Reading a nanobody interface on a bacterial oxidoreductase

The target is a short-chain dehydrogenase/reductase from Acidithiobacillus caldus: MNTDFWRGKRCWLVGASSGIGAACARALADAGARVAISARDQAALDALLAELPQGTAEASSAHLAVAVDVRSDTAVASAWERVHGVWGGVDLLLYLAGNYLPARSWDLDVGRAQDILDINYLGALRAVSCVLPGFLAAGAGHIALTSSVAGLRGLPKSLYYGPSKAALTHLAEILRLDLESRGVRIQVIHPGFVATPLTAQNDFAMPHLLQPEEAAQLLLRGLERKAFEVHFPKAFTRRFHWLRCLPYSWYFPLIRRATGL

The starting binder is a nanobody: QVQLVESGGGLVQAGGTLKLSCAASGSISRFNILAWYRQAPGKQRELVASITSRGRTIYADSVKGRFTISKDNAENTLYLRMNSLKPEDTAVYYCKATEIDDYDATFYWGQGTQVTVSS

In silico complex, binder last:
Amino acid sequence: MNTDFWRGKRCWLVGASSGIGAACARALADAGARVAISARDQAALDALLAELPQGTAEASSAHLAVAVDVRSDTAVASAWERVHGVWGGVDLLLYLAGNYLPARSWDLDVGRAQDILDINYLGALRAVSCVLPGFLAAGAGHIALTSSVAGLRGLPKSLYYGPSKAALTHLAEILRLDLESRGVRIQVIHPGFVATPLTAQNDFAMPHLLQPEEAAQLLLRGLERKAFEVHFPKAFTRRFHWLRCLPYSWYFPLIRRATGL
Amino acid sequence: QVQLVESGGGLVQAGGTLKLSCAASGSISRFNILAWYRQAPGKQRELVASITSRGRTIYADSVKGRFTISKDNAENTLYLRMNSLKPEDTAVYYCKATEIDDYDATFYWGQGTQVTVSS
């Protein structure tokens, strides 16, 4: 990681109590950034905060732990007000919050679909709505939204997850079109498989599985670059770019064969 | 093409101590992350501990406070000191090195060393 890039950056990480998010918080703090870590579990945030290196003795340079349920407009606004009140603003919003529930279509539960969409998509919109006014006023800012290769085209067992991540990728494209000329950087992140408690429940093969620390290094190196899309590991994720180009008559037979359906 | 060779495994009584070594055929300073994994009979391979190039360590909950990961860049060796061993720690232990460049990760694995903890 490029420490000159991250030194002194004020980063709000939403979804940071475990998995990739916690690993990103650790890597950013080690690189000299300031992190505000947010998730629902305050105890997990406090434990993570205690692991982070303290910078200089400046109180305004301290890391922050701010619990939030991203499904609540008022909770997200209040969490932002806490971060803004201490730091005066942020340089990066990194949205990592997400829920994942593998499901097949015959087990469809619309209430679960709504809950996952509310966390994975609307939660991101709520966080963006908080930081965007300050970014526009400054003519500078960085928004990174964590989608998935599962959002690039339909895959088995991603009944709720895939659509929510596809919505994020689409949102990132729109935000880039609107905001790049206003000095606000927009990136979308398409990770492959990462070993977390959520993916530990999968009963299918996960090719090129990354540990959270490995994924965090690849993610943050991607954020140092100007490219709109951050995707990793390329040995796995490149195939999804080719799959996006296939006609449906080729796509469905290929995916049924590749996934054993 | 880096080769990793584990050593230091063996049979030990519960409560005992072992120190595993992983010797690399080249410089370990090139690796972004070094790790120990283990695989118990009938189970999937799991992370035990990792250390970044900057020295940050991560431990699985089941080994926190008992195991210590370390590295020696001059000797090109990764270590795992295992204290207060339990029968549940019985597994084949693997060394892993990860090189991260651009958008890819390259993994190097050792052949493994058996650790058996008798009750």
């Amino acid at each position: 990681m490029n420490t000159d890039f991250w030194r002194g950056k004020r980063c709000w990480l939403v979804g940071a109590s475990s998995g990739i998010g916690a690993a990103c918080a650790r890597a950013l703090a080690d690189a000299g950034a300031r992190v505000a870590i947010s998730a629902r579990d305050q105890a997990a945030l406090d434990a993570l905060l205690a692991e982070l290196p303290q910078g200089t003795a400046e109180a305004s340079s301290a890391h922050l732990a701010v619990a939030v349920d991203v499904r609540s407009d008022t909770a997200v606004a209040s969490a932002w007000e806490r971060v803004h009140g201490v730091w005066g603003g942020v340089d990066l919003l990194l949205y990592l919050a997400g829920n994942y529930l593998p499901a097949r279509s015959w087990d469809l539960d619309v209430g679960r679909a709504q809950d996952i969409l509310d966390i994975n998509y609307l939660g991101a919109l709520r966080a963006v709505s908080c930081v965007l006014p300050g970014f526009l006023a400054a003519g500078a800012g960085h928004i990174a939204l964590t989608s998935s290769v599962a959002g690039l085209r339909g895959l088995p067992k991603s009944l709720y997850y895939g659509p929510s991540k596809a919505a994020l990728t689409h949102l990132a494209e729109i935000l880039r079109l609107d905001l790049e000329s206003r000095g606000v950087r927009i990136q979308v992140i398409h990770p492959g498989f990462v070993a977390t408690p959520l993916t530990a429940q999968n009963d299918f093969a996960m090719p090129h599985l990354l540990q959270p620390e490995e994924a965090a290094q690849l993610l943050l190196r991607g954020l140092e670059r100007k490219a709109f899309e951050v995707h990793f590991p390329k040995a796995f994720t490149r195939r999804f770019h080719w799959l996006r180009c296939l006609p449906y008559s080729w796509y469905f037979p290929l995916i049924r064969r590749a996934t054993g359906l | 093409q880096v080769q990793l060779v584990e050593s230091g495994g063996g049979l030990v009584q519960a409560g005992g101590t072992l120190k595993l070594s992983c010797a690399a055929s080249g410089s370990i300073s090139r690796f972004n992350i070094l790790a120990w994994y283990r695989q118990a009979p009938g189970k999937q391979r799991e992370l035990v501990a990792s250390i970044t190039s900057r020295g940050r360590t991560i431990y699985a909950d089941s080994v926190k406070g008992r195991f210590t990961i370390s590295k020696d860049n001059a000797e090109n060796t990764l270590y795992l000191r295992m204290n207060s061993l339990k029968p549940e720690d019985t597994a084949v232990y693997y060394c892993k090195a990860t090189e991260i460049d651009d958008y890819d990760a390259t993994f190097y694995w050792g052949q493994g060393t058996q650790v058996t903890v008798s009750s």

The site centers on a target helix bearing Glu213, Glu214, Gln217, Leu218 and Arg221, with Gln211, Arg225, Lys234, Arg26 and Asp30 around it. Numbering runs sequentially along each chain, not by an antibody scheme, and residues are the binder's unless assigned to the target. Every structure and outcome here is computed, not measured in a lab. Each variant is built on and compared with the reference, the best design so far.

Q: What's the likely effect of I33V with D104L?

A: Likely a large loss in binding. In the reference, CDR1's Ile33 rests against target Glu213 and Glu214, while CDR3's Asp104 hydrogen-bonds to the backbone of target Lys234 and Ala235. Valine is shorter and leucine's side chain cannot hydrogen-bond, but the variant cannot be placed reliably, so the cause stays open.

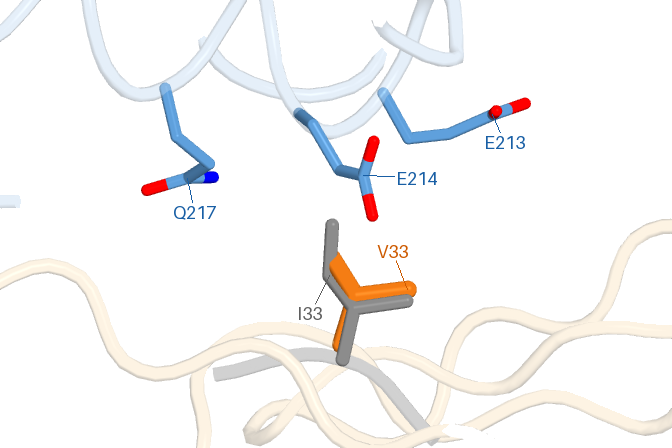
I33V near target Glu213, Glu214 and Gln217, with the old side chain gray, the new one orange and target residues blue. Here and below, any dashes link polar atoms that lie close in one sampled model; the text follows the consensus of the predictions, so the two can differ.

Q: If we make R54Q, R56H and D104M, do we lose affinity?

A: Yes, predicted affinity falls sharply. In CDR2, Arg54 only grazes the target, but Arg56 forms a salt bridge with target Asp30. The changes remove both positive charges and Asp104's carboxylate. No trustworthy pose emerges to separate their effects.

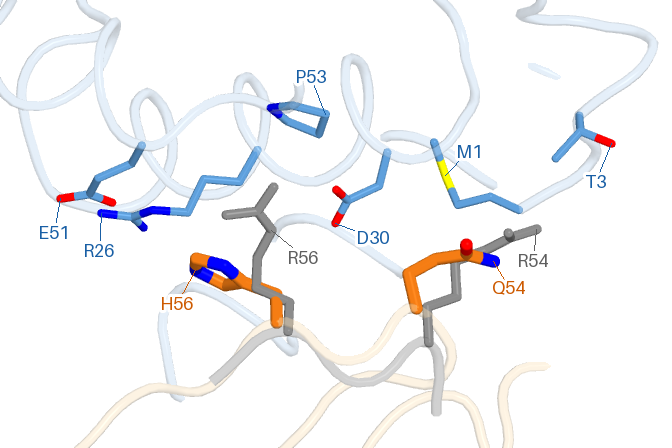
R56H and R54Q near target Thr3, Arg26, Asp30 and Glu51.

Q: Would D102G likely compromise the binder's hold on the target?

A: Unlikely; the hold probably stays the same. CDR3 loses Asp102's salt bridge to target Arg225 and two hydrogen bonds to the target backbone. Tyr103 gains packing against target Arg221 and Gly222, which may compensate. The reference stands.

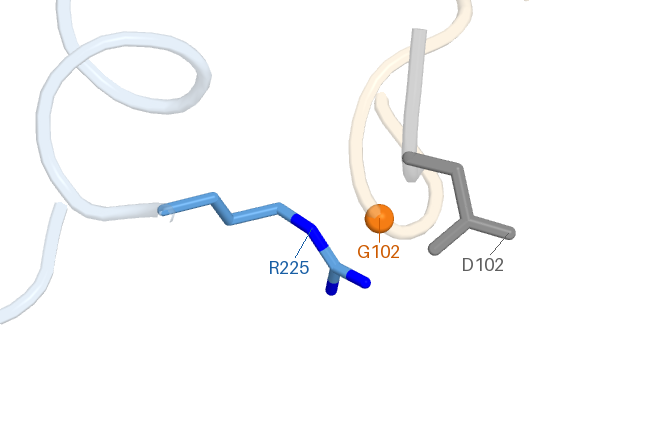
D102G beside target Arg225.

Q: Is the variant with R56Q, Y103G and D104G better, worse or a tie?

A: Far worse, by prediction. Tyr103 lies against target Arg225 and Lys234 in the reference. Two glycines strip this packing and Asp104's side chain, perhaps loosening CDR3, while glutamine cannot keep Arg56's salt bridge. The model finds no dependable arrangement.

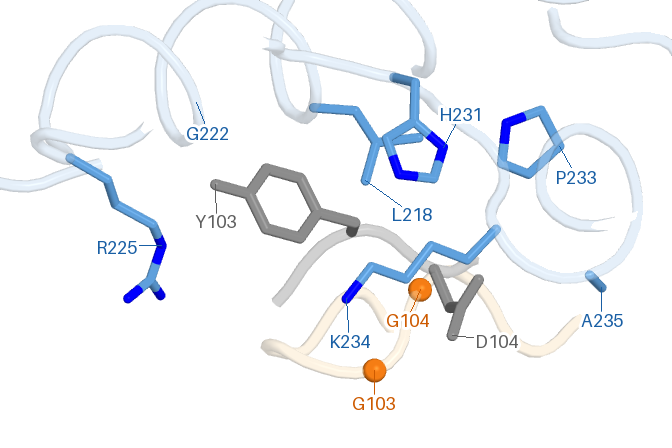
Y103G and D104G laid onto the earlier design's pose, near target Arg225, Lys234 and Ala235.

Q: Do I58T and Y103D improve complementarity with the target?

A: Yes, predicted binding improves. In CDR2, Thr58 hydrogen-bonds to target Glu213, where isoleucine only packed. Asp103 still lies against target Arg225 and trades tyrosine's backbone hydrogen bond with target Lys234 for a salt bridge. Both plausibly suit their charged neighbors, though neither can be credited alone. This variant becomes the reference.

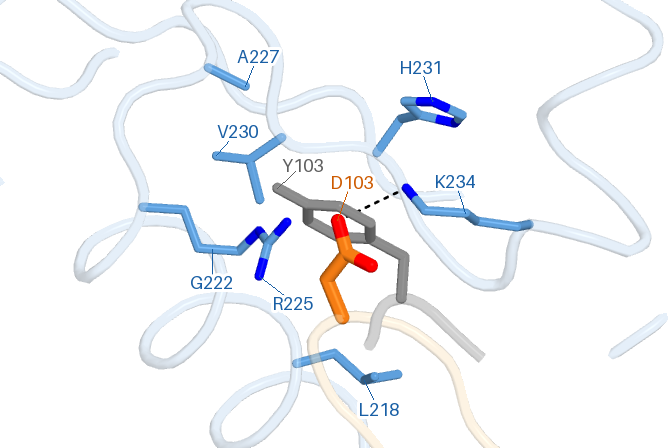
Y103D near target Arg225, His231 and Lys234.

Q: What's the likely effect of R56G with D102G?

A: Likely a loss in binding. Arg56, despite the nearby positive charge of target Arg26, bridges to target Asp30 and hydrogen-bonds to the backbone of target Glu51. Gly56 keeps neither bond, though Arg54 takes over the bridge. Gly102 gives up its link to target Arg225. Since D102G alone was neutral earlier, R56G is the likelier cause.

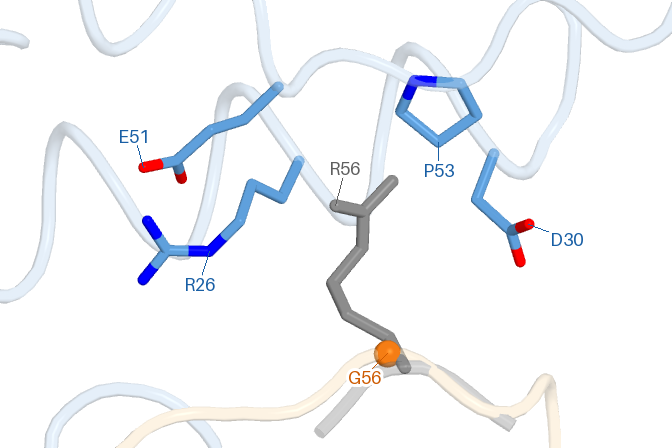
R56G near target Arg26, Asp30 and Glu51.

Q: If we make I33E, R56K and D102E, do we lose affinity?

A: Yes, a steep drop is predicted. Glu33 would put a negative charge where isoleucine meets target Glu213 and Glu214, inviting repulsion. The other changes keep their charges but alter side-chain shape. Without a reliable pose, repulsion remains a guess.

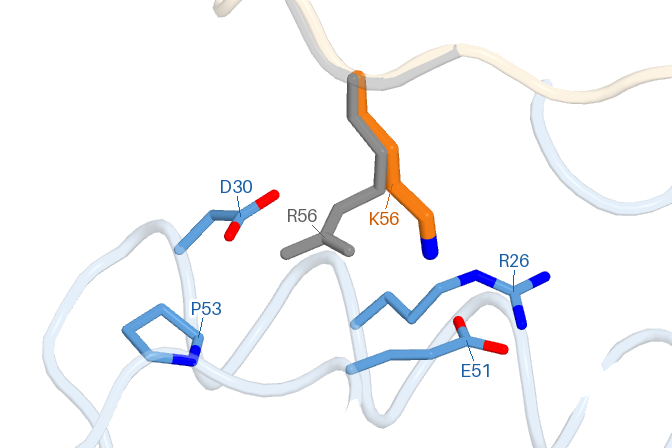
R56K laid onto the earlier design's pose, near target Arg26, Asp30 and Glu51.

Q: Would D104L with F107V likely compromise the binder's hold?

A: Yes, it would probably weaken. Leu104 still touches target Lys234 but loses aspartate's hydrogen bond to its backbone. Further along CDR3, Phe107 rests on target Leu210, whereas the smaller valine makes no lasting contact. Either loss could matter.

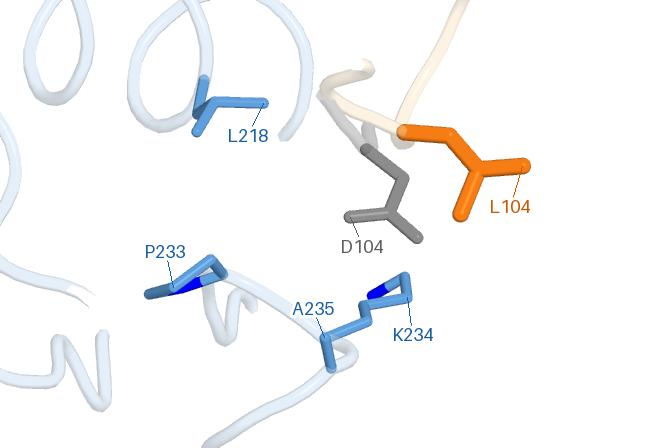
D104L near target Pro233, Lys234 and Ala235.

Q: Which tag fits the A105L variant: better, worse or tie?

A: Worse, as modelled. Like alanine, leucine at this CDR3 position touches target Leu218. However, Ile100 loses that same partner, and Phe107 moves from target Leu210 to Glu214. The extra bulk may crowd its neighbors.

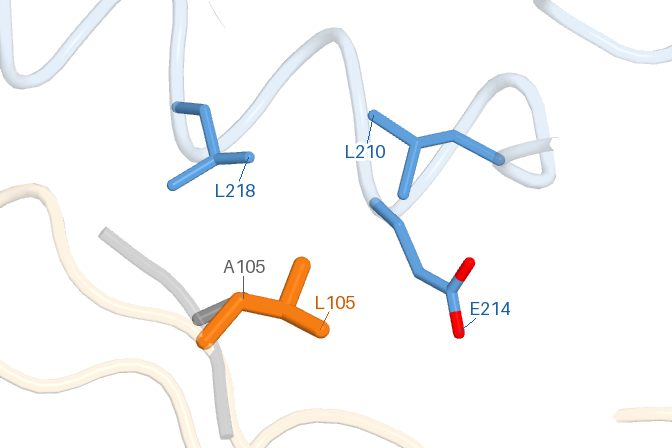
A105L near target Leu210, Glu214 and Leu218.

Q: Does R56K improve complementarity with the target?

A: No, predicted binding worsens. Lysine only brushes target Glu51, losing arginine's hydrogen bond there, its packing on target Arg26 and its bridge to target Asp30. Positive charge alone seems insufficient; arginine's longer reach and broad guanidinium group probably count.

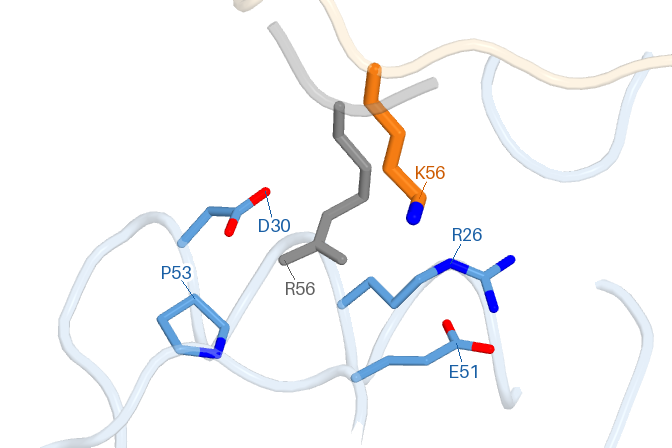
R56K near target Arg26, Asp30 and Glu51.

Q: What's the likely effect of I100M?

A: Likely a gain in binding. In CDR3, Met100 keeps isoleucine's contacts with target Gln217, Leu218 and Arg221 and adds target Glu214. Asp102 also gains a backbone hydrogen bond to target Arg221. A longer, flexible side chain may follow the helix surface better. The change joins the reference.

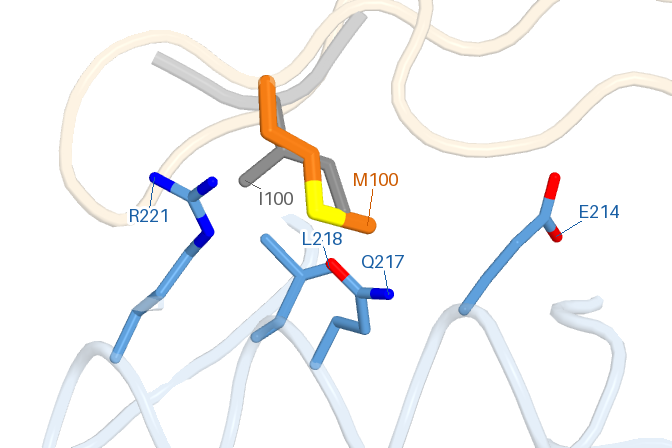
I100M beside target Glu214, Gln217, Leu218 and Arg221.

Q: If we make S50T and R54E, do we lose affinity?

A: Yes, computed affinity falls a long way. In the reference, CDR2's Ser50 hydrogen-bonds to target Gln211, and Arg54 to the backbone of target Asp30. Both bonds disappear, as does Thr58's to target Glu213. Threonine's extra methyl may fit poorly, and glutamate may be repelled by target Asp30.

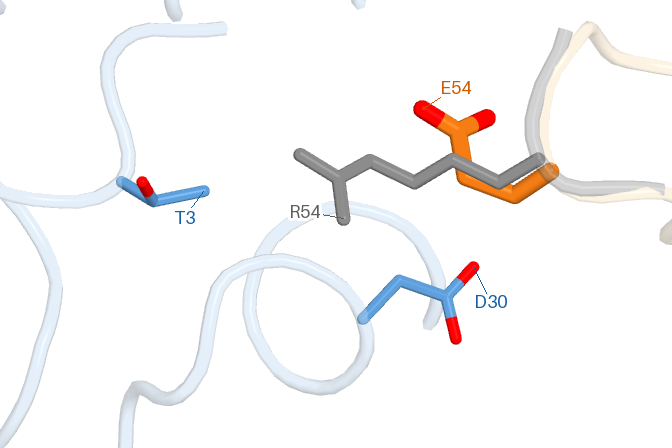
R54E near target Thr3 and Asp30.

Q: Would D102G with A105V likely compromise the binder's hold?

A: Unlikely; the expected hold is about the same. Gly102 drops the bridge to target Arg225 but keeps the backbone bond to target Arg221. Val105 adds target Pro233 to alanine's contact with target Leu218, while Asp104 loses its bond to target Lys234. These may cancel, and the reference stays.

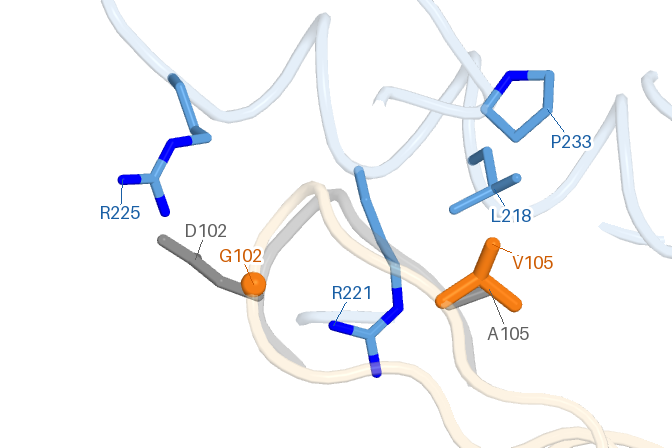
D102G and A105V near target Leu218, Arg221, Arg225 and Pro233.

Q: Is the variant with S50T, R54P and D102N better, worse or a tie?

A: Predicted to be far worse. Thr50 again misses target Gln211, Pro54 cannot donate arginine's hydrogen bond, and Asn102 loses aspartate's bonds to target Arg221 and Arg225. Both S50T variants also lose Thr58's hydrogen bond, but both change position 54 too, so blame cannot be assigned.

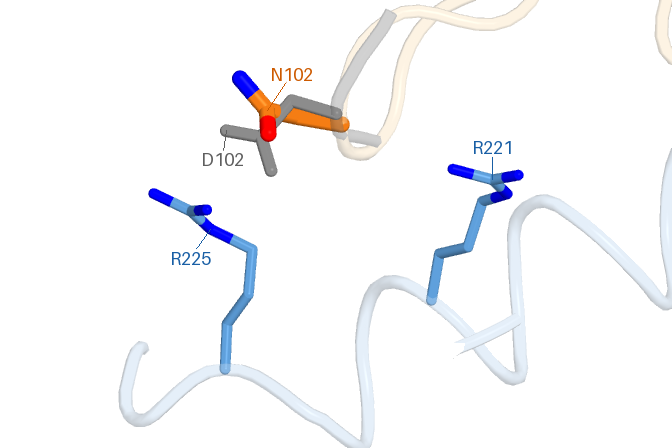
D102N near target Arg221 and Arg225.

Q: Does A105V alone improve complementarity with the target?

A: No, predicted binding worsens greatly. Valine only skims target Leu218, against which alanine sat, and the hydrogen bonds from Thr58 to target Glu213 and Asp102 to target Arg221 vanish. Given the tie when D102G accompanies it, valine may need a more flexible loop.

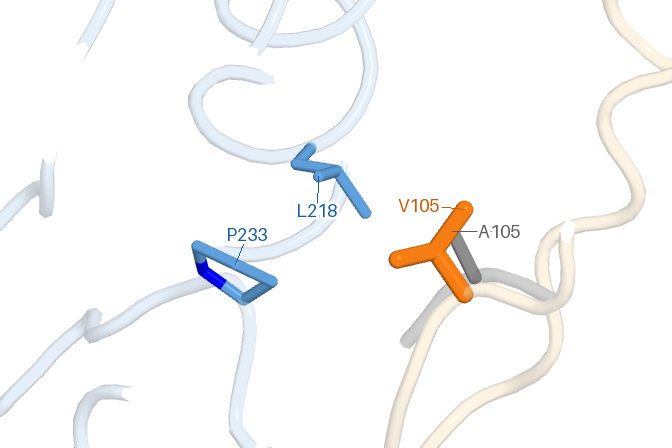
A105V near target Leu218 and Pro233.

Q: What's the likely effect of T98S, D102G and A105V together?

A: Likely a gain in binding. In CDR3, Ser98 keeps threonine's hydrogen bond to target Glu214 with less packing. Gly102 loses the salt bridge but keeps its backbone bond to target Arg221, and Val105 rests on target Leu218. The latter two changes only tied as a pair, so T98S makes the difference in this setting, though its contacts do not show why. All three are kept.

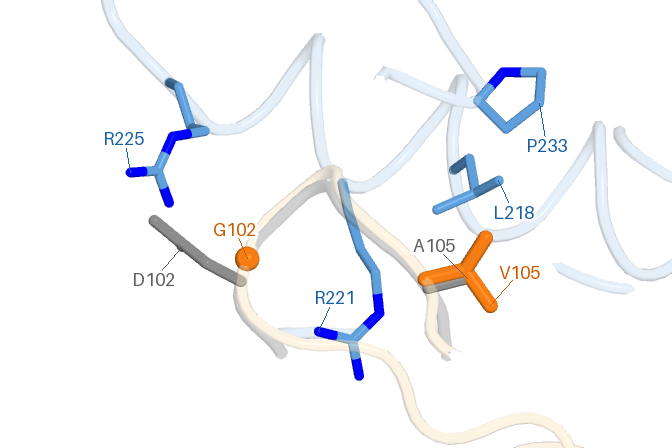
D102G and A105V near target Leu218, Arg221, Arg225 and Pro233.

The best design overall carries I58T, T98S, I100M, D102G, Y103D and A105V. It has a confidently modelled interface and is predicted to bind far better than the start: QVQLVESGGGLVQAGGTLKLSCAASGSISRFNILAWYRQAPGKQRELVASITSRGRTTYADSVKGRFTISKDNAENTLYLRMNSLKPEDTAVYYCKASEMDGDDVTFYWGQGTQVTVSS

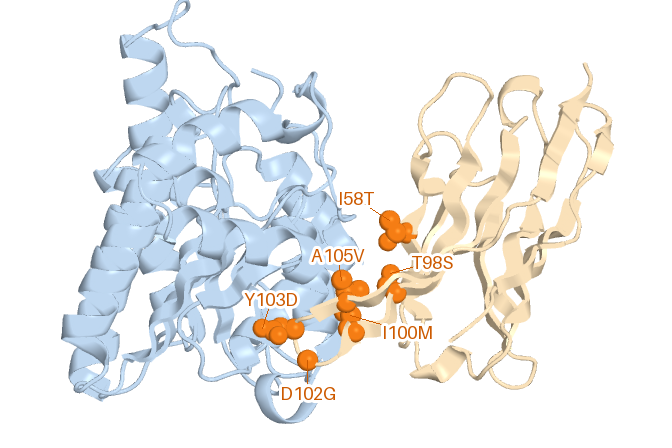
The final complex, with the target pale blue, the binder pale orange and side chains that differ from the start as orange spheres.

What does this target want? Along its central helix, the predictions favor small hydroxyl side chains at 58 and 98 for target Glu213 and Glu214, and flexible, nonpolar Met100 across target Leu218. Ile33 and Phe107 supply packing, Lys96 pairs with target Glu214, and framework Tyr37 and Leu47 meet target Gln211, though none of these is tested alone. At the edges, the predictions favor Arg56 facing target Asp30, and aspartates at 103 and 104 beside target Lys234. Position 102 can trade its charge for glycine.

The predictions disfavor replacing Arg56, even with lysine, and enlarging position 105 to leucine, or to valine without Gly102. Changes at 33, 50, 54, 104 and 107 fare poorly too, but only ever in combination, so they warrant caution more than firm rules.